# Design review: a minibinder for Veillonella SecB

Target, preprotein translocase subunit SecB from Veillonella: MRKSKLQFSTPILKSNYIAINDAFIASNKPDSLNEIEMPIDHEVGYSEKDGNSVFVQLRVTVGEENDKYPFVACIEMLAKFTWDESLKESTIDKLLKINAPAHLLSYARPIISLLTSMTPFPAYNIPFMNFIEPTEEDKKEISN

Starting binder, 92 residues: HRRERSRRLLLRLLRRAERLFGRGDEREIARLYREFRRQERISPVDKLQLSMIFRSYFRFHRRARRNPRRARAIGRMYMRFIRRYRREVAAQ

The site lay mostly on SecB's strands. It combined an uncharged patch (Gly45, Tyr46, Phe55, Gln57, Leu78) with acidic residues (Asp41, Glu43, Glu76), basic ones (Lys14, Arg59) and Tyr17, while loops supplied Ser47 and Glu65. The binder faced it with helices 3 and 4.

All structures were computer models, and their effects on binding were predicted, not measured. Each candidate was made from, and compared with, the best design so far, called the incumbent. Mutations always refer to the binder.

## 1. P44K, V45A, R55F, R70K

On helix 3, Pro44 grazed target Ser47, Val45 rested against target Phe55, and Arg55 formed a salt bridge with target Glu43. Arg70, on helix 4, paired with target Glu64.

Predicted binding was weaker, and the starting design stayed. The candidate could not be placed reliably, so its contacts were unknown. Reduced hydrophobic packing or a lost charge pair may have contributed.

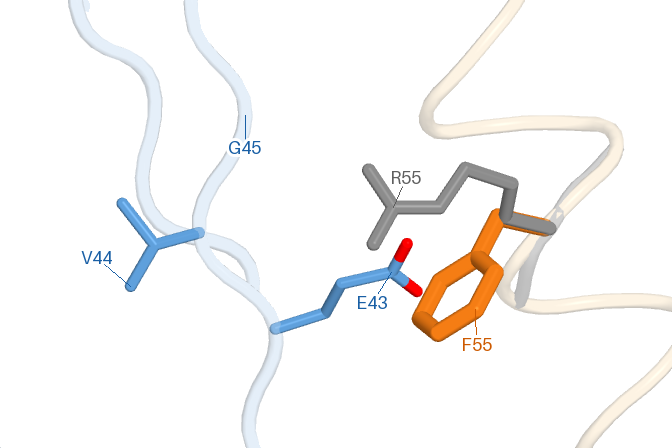
R55F laid onto the earlier pose near target Glu43, Val44 and Gly45, with the old side chain gray, the new one orange and target residues blue. These views use one predicted model apiece and draw its polar contacts as dashes; the text goes by what most predictions agree on, which may be fewer bonds.

## 2. F81R

Phe81, on helix 4, lay against target Tyr17, Arg59 and Cys74.

The mutation was predicted to strengthen binding greatly and was carried forward. Arg81 formed a salt bridge with target Glu76, suggesting that this partly acidic surface suited a long cation better than a ring. The gain came although Met52 left target Arg59, Phe60 and Arg63 left target Asp41, and the binder's own Arg59 approached the like-charged target Arg59.

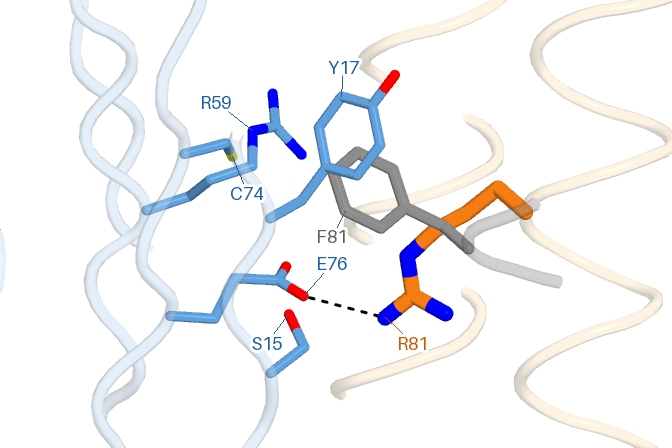
F81R with target Tyr17, Arg59, Cys74 and Glu76.

## 3. R70A

In the new incumbent, Arg70 on helix 4 had no lasting contact with SecB.

Predicted binding was reduced, and Arg70 stayed. Alanine made no contact either, and the like-charge approach between binder Arg59 and target Arg59 disappeared. The contacts did not explain the loss.

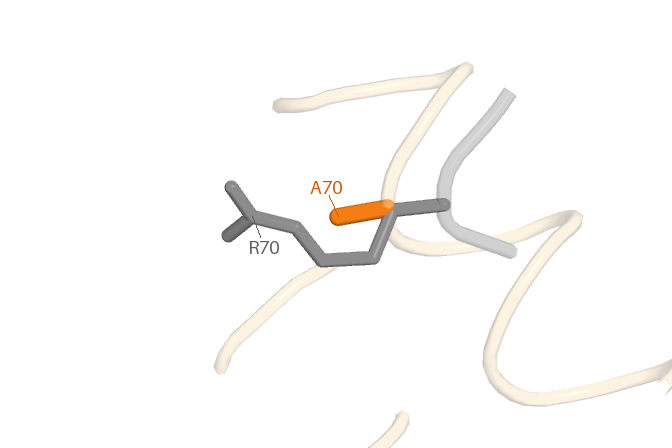
R70A, with no target residue close enough to draw.

## 4. A90E

Ala90, near the end of helix 4, did not engage the target.

Predicted binding was essentially unchanged, so the incumbent stood. Glu90 also found no partner, which probably left the added charge with little to influence.

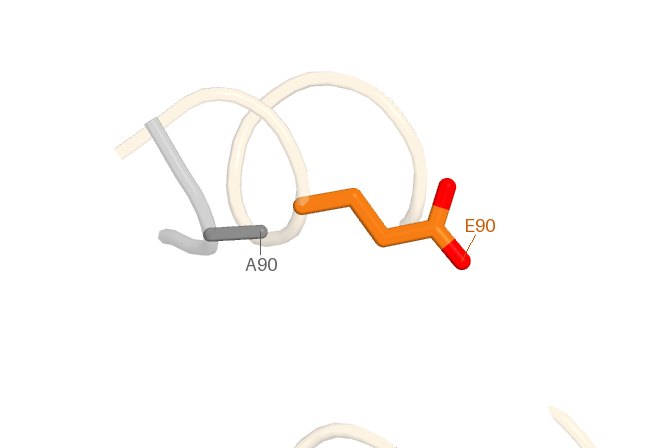
A90E, with no target residue in drawing range.

## 5. P44A

Pro44, on helix 3, brushed target Ser47 and Phe55.

The swap left predicted binding about the same and was not kept. Alanine made the same light contacts, so the proline ring seemed dispensable in this design.

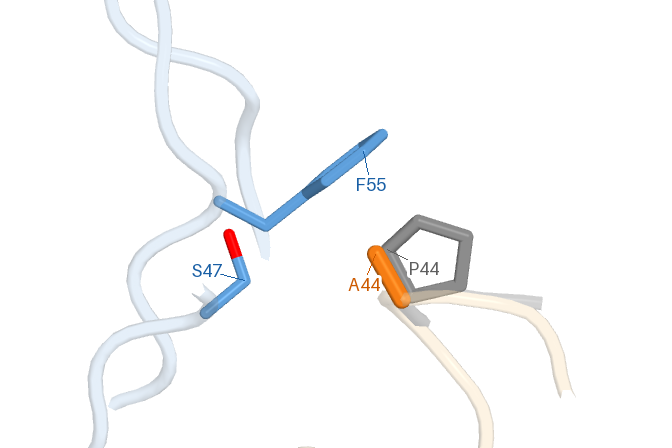
P44A beside target Ser47 and Phe55.

## 6. Q49T, H61R, N67D

Gln49, on helix 3, hydrogen-bonded to target Gln57. Neither His61, on the same helix, nor loop residue Asn67 engaged SecB.

Together these were predicted to impair binding and were dropped. Thr49 leaned against target Lys14 and lacked the hydrogen bond, while Arg61 and Asp67 had no partners. Arg80 gained a salt bridge to target Glu65. Threonine may have been too short to replace glutamine, though it was not tested alone.

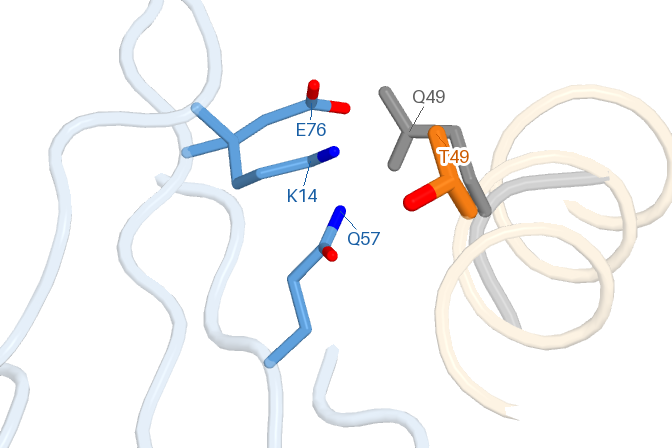
Q49T with target Lys14, Gln57 and Glu76.

## 7. L10Q, F60K, M77S

Leu10 on helix 1 and Phe60 on helix 3 had no persistent target contacts. Met77, on helix 4, only grazed target Glu65.

Predicted binding was much stronger, and this became the incumbent. Lys60 formed a salt bridge with target Asp41, while Gln10 and Ser77 made no contact. Ser56 gained a hydrogen bond to target Glu43, Arg81 a salt bridge to that same residue, and Arg80 one to target Glu65. Binder Arg59 lost its bridges to target Asp41 and Glu43, along with its proximity to target Arg59. Better charge matching was a plausible cause, but no single mutation could be credited.

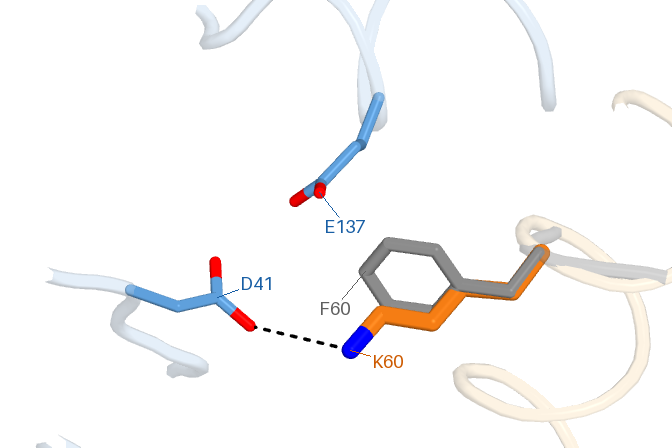
F60K near target Asp41 and Glu137, with the old binder laid onto the new pose.

## 8. L48Y, R55K, Y85R

Leu48, on helix 3, nestled against target Gly45, Tyr46, Ser47, Phe55 and Gln57. Arg55 now paired with target Glu141, and Tyr85, on helix 4, brushed target Lys14.

The set was predicted to weaken binding sharply and was discarded. No dependable pose emerged. Tyrosine may have fitted poorly in leucine's place, although the other mutations could also have been responsible.

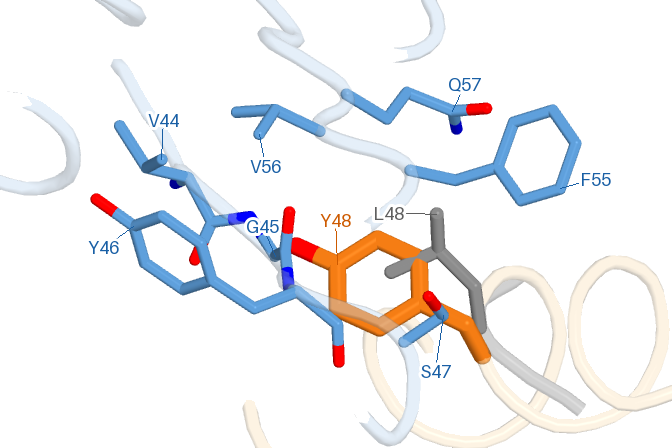
L48Y laid onto the earlier pose, among target Gly45, Tyr46, Ser47, Phe55 and Gln57.

## 9. R34A, S51E, R81F

Arg34 on helix 2 and Ser51 on helix 3 had no target partners. Arg81 bridged to target Glu43 and lay against target Arg59 despite their like charges.

Predicted binding was weaker, and the incumbent held. Phe81 still touched target Arg59 but could not pair with an acid. Glu51 skimmed target Tyr46, and Ala34 made no contact. Arg84 lost its bridge to target Glu65, while Met52 regained target Arg59 and binder Arg59 regained target Asp41 and Glu43. The result agreed with candidate 2 in suggesting a preference for arginine at 81.

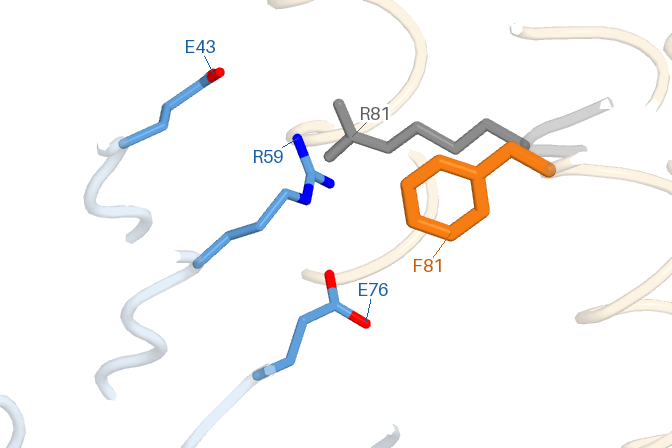
R81F with target Glu43, Arg59 and Glu76.

## 10. P44V, L48H, R62F, E88S

Pro44 grazed target Ser47, and Leu48 occupied the patch around target Phe55. Arg62, also on helix 3, had no partner. Glu88, on helix 4, lightly touched target Lys14 and Ser15.

Predicted binding was greatly reduced, and nothing was kept. The models gave no trustworthy placement. As in candidate 8, a ring with polar atoms had replaced Leu48, making that position a suspect without isolating it.

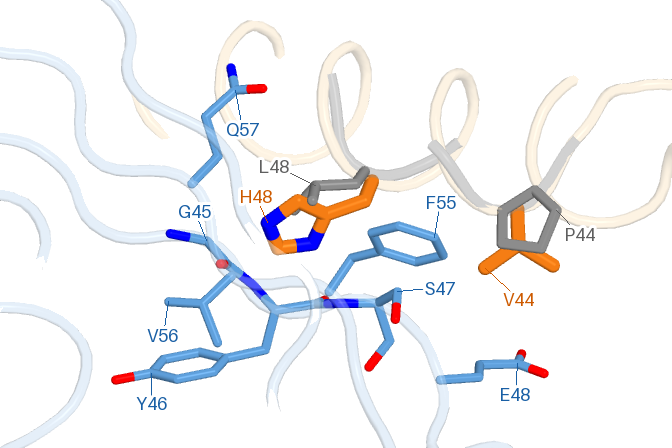
L48H and P44V laid onto the earlier pose, near target Gly45, Tyr46, Ser47, Phe55 and Gln57.

## 11. R66G

Arg66 sat in the loop between helices 3 and 4, without a stable target contact.

Glycine made no appreciable difference to predicted binding and was not adopted. It too stayed clear of SecB, and the loop apparently tolerated the extra flexibility.

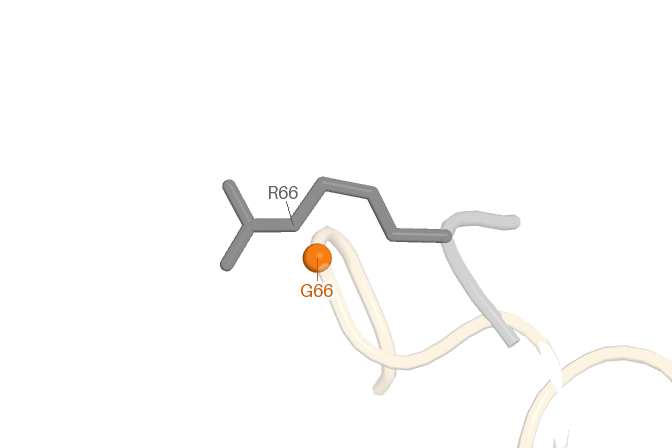
R66G, with no target residue near enough to show.

## 12. R37K, E40K, L50Q, G75N

Arg37 lay on helix 2, Glu40 in the following loop, Leu50 on helix 3 and Gly75 on helix 4. None held a contact with SecB.

Predicted binding was improved, giving a new incumbent. The replacements did not engage the target either. Elsewhere, Pro44 settled against target Phe55, Lys60 added a salt bridge to target Glu43, and Glu88 paired with target Lys14. The effect was presumably indirect, perhaps through helix positioning or overall charge, and could not be assigned to one mutation.

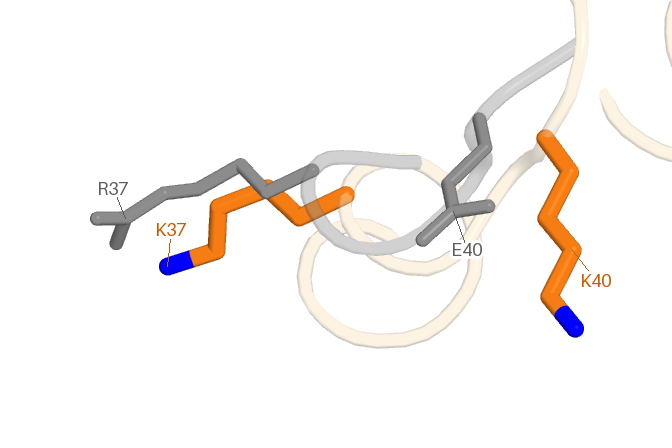
R37K and E40K, with no target residue close enough to draw.

## 13. L48V, Q49M, R84Q

Leu48 covered the patch around target Phe55, and Gln49 hydrogen-bonded to target Gln57 and Glu76. Arg84, on helix 4, lay against target Tyr17, hydrogen-bonded to it and bridged to target Glu65.

The combination was predicted to impair binding and was set aside. The pose shifted, with Val48 losing target Gly45 and reaching target Leu78. Met49 only brushed its neighbours, and Gln84 made no contact. Lys47 and Ser51 picked up contacts along target residues 45–47, but Val45 left target Phe55 and Leu78, and Ser56 lost its hydrogen bond to target Glu43. Lost polar bonds and altered packing could both have mattered.

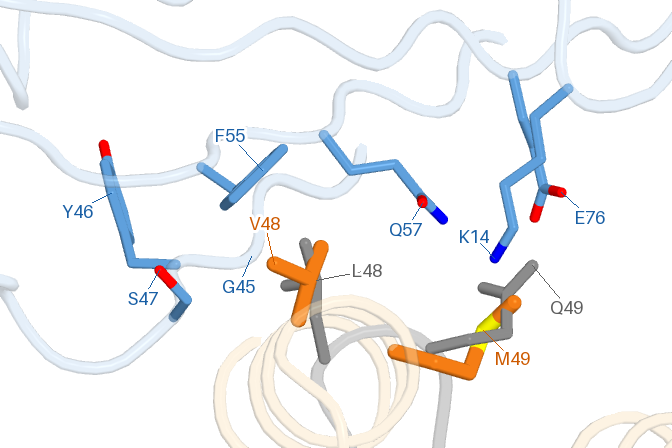
L48V and Q49M with target Gly45, Tyr46, Phe55, Gln57 and Glu76.

## 14. P44G, V45T, E88D

Pro44 rested on target Phe55, and Val45 on target Phe55 and Leu78. Glu88 paired with target Lys14 while lying near the like-charged target Glu76.

Predicted binding was weaker, so the incumbent remained. Gly44 lost contact, Thr45 kept valine's partners, and Asp88 merely grazed target Ser15. Aspartate was probably too short for the salt bridge, and thinner hydrophobic cover over target Phe55 may have added to the cost.

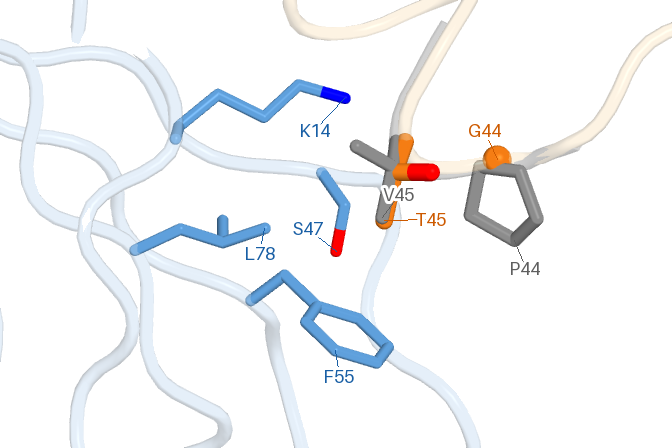
V45T and P44G with target Lys14, Ser47, Phe55 and Leu78.

## 15. R59H

Binder Arg59, on helix 3, had no regular target partner in this incumbent.

Predicted binding was effectively unchanged, and arginine stayed. His59 made no contact either. Binder Tyr78 gained a hydrogen bond to target Glu43, without evident benefit.

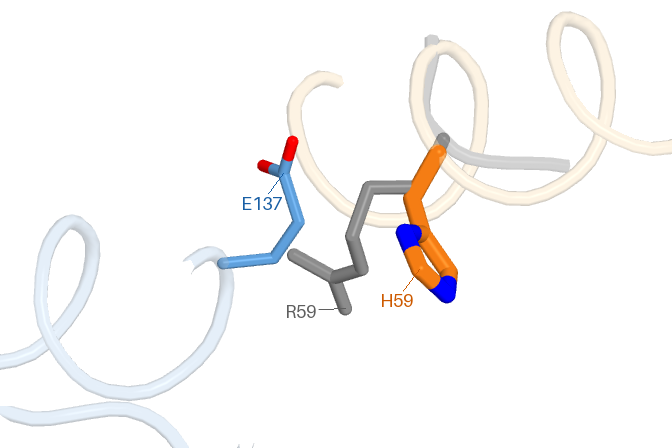
R59H near target Glu137.

## 16. R59Y

The same unengaged binder Arg59 was replaced by tyrosine.

Predicted binding held level, and the incumbent was retained. Tyr59 also found no partner. With Lys60 serving target Asp41 and Glu43, a charge at binder position 59 appeared unnecessary.

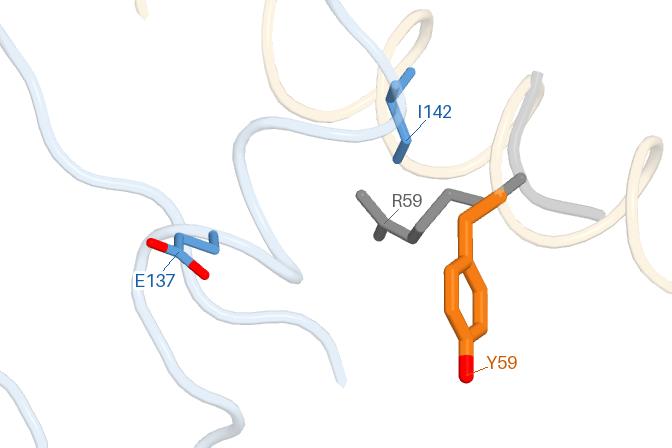
R59Y near target Glu137 and Ile142.

## 17. Q49H, R55Y, R81Y

Gln49 hydrogen-bonded to target Gln57 and Glu76, and Arg55 now lacked a partner. Arg81 paired with target Glu43 alongside target Arg59.

These mutations were predicted to weaken binding severely and were rejected. His49 kept the bond to target Gln57 and touched target Lys14, but lost target Glu76. Tyr55 met target Asn144. Tyr81 lay against target Arg59 and Glu76, hydrogen-bonding to the latter. Binder Arg59 took up target Glu43, Ser56 turned toward target Arg59, and Arg84 lost its bonds to target Tyr17 and Glu65. The new contacts seemingly could not replace the disrupted polar network.

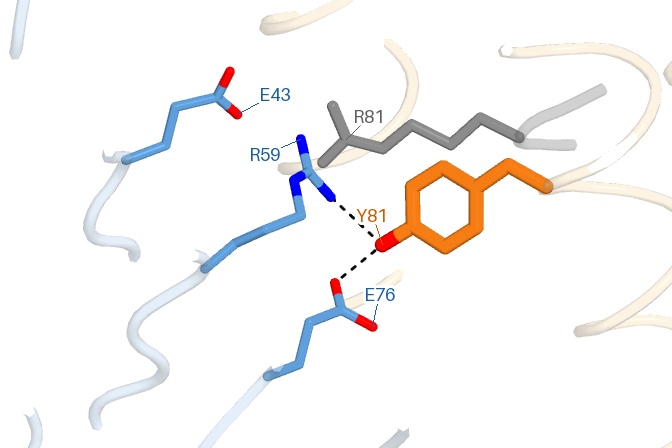
R81Y with target Glu43, Arg59 and Glu76.

## 18. P44S, Q49N, E88Q

Pro44 lay against target Phe55, Gln49 bonded to target Gln57 and Glu76, and Glu88 paired with target Lys14.

Predicted binding was reduced, and the set was not kept. Ser44 only skimmed target Ser47 and Phe55, the shorter Asn49 bonded to target Gln57 alone, and neutral Gln88 just brushed target Ser15. Each conservative change gave something up, and the losses may have accumulated.

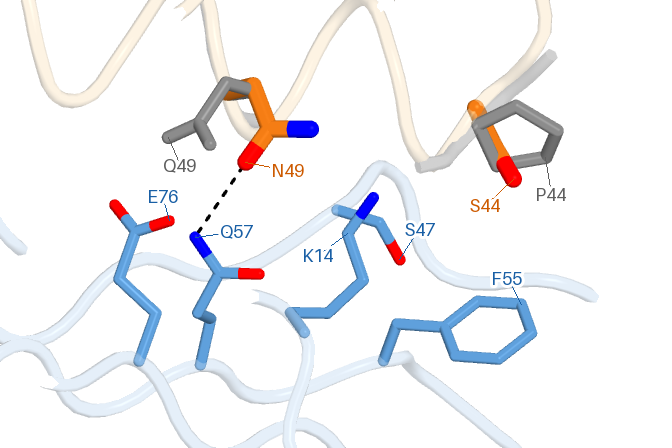
Q49N and P44S with target Lys14, Ser47, Phe55, Gln57 and Glu76.

## 19. R81Y

Arg81, bridging to target Glu43 and lying against target Arg59, was this time mutated alone.

Tyrosine was predicted to impair binding, and arginine stayed. Tyr81 contacted and hydrogen-bonded to target Arg59 and Glu76, but the salt bridge was gone. Ser56 lost its bond to target Glu43, and Arg84 its bridge to target Glu65. Gln49 gained a bond to target Lys14, binder Arg59 paired with target Glu43, and Lys60 approached the like-charged target Arg59. As with phenylalanine, a neutral ring seemed a poor substitute for a cation among these acids. The drop was smaller than in candidate 17, suggesting that Q49H or R55Y had also contributed there.

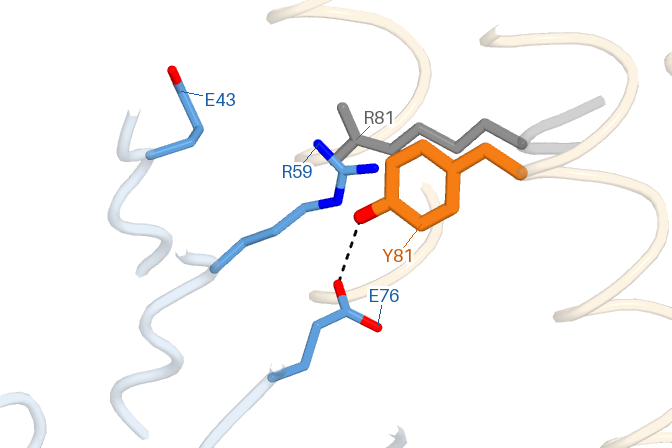
R81Y as a single mutation, with target Glu43, Arg59 and Glu76.

## The best design

Candidate 12 was best overall, with a confidently modelled interface and far stronger predicted binding than the start. It carried F81R from candidate 2, L10Q, F60K and M77S from candidate 7, and its own R37K, E40K, L50Q and G75N.

Final sequence: HRRERSRRLQLRLLRRAERLFGRGDEREIARLYREFKRQKRISPVDKLQQSMIFRSYFRKHRRARRNPRRARAINRSYMRRIRRYRREVAAQ

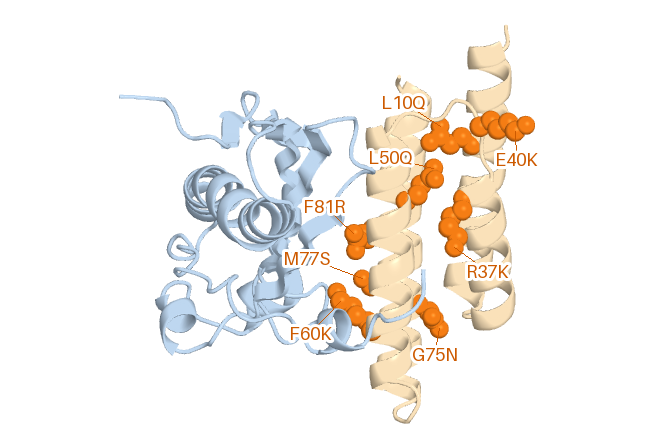
The final complex, with the target pale blue, the binder pale orange and side chains that differ from the start as orange spheres.

## What SecB wants from a binder

The predictions favored a compact hydrophobic anchor on helix 3. Pro44 and Val45 covered target Phe55, Leu48 sat over target residues 45–47, and Met52 followed the strand toward target Glu43. Beside them, Gln49 had the reach to bond to both target Gln57 and Glu76. Every candidate that changed Leu48 or Gln49 had weaker predicted binding, though each carried other mutations.

Around that anchor, the predictions favored long side chains complementing the target's charges. Arginine at 81 had the clearest support, from single mutations. Lys60 paired with target Asp41 and Glu43, and Ser56 hydrogen-bonded to that glutamate. Arg80 and Arg84 engaged target Glu65, Arg84 also held target Tyr17, and Glu88 reached target Lys14.

The predictions argued against phenylalanine or tyrosine at 81 and, less directly, against rings at 48, shorter residues at 49, and a shortened or neutral residue at 88. Binder positions 66 and 90 tolerated the changes tried, as did 59 once Lys60 was present. A lack of contacts did not guarantee freedom, however, since R70A reduced predicted binding and candidate 12 improved it entirely through residues without steady target partners.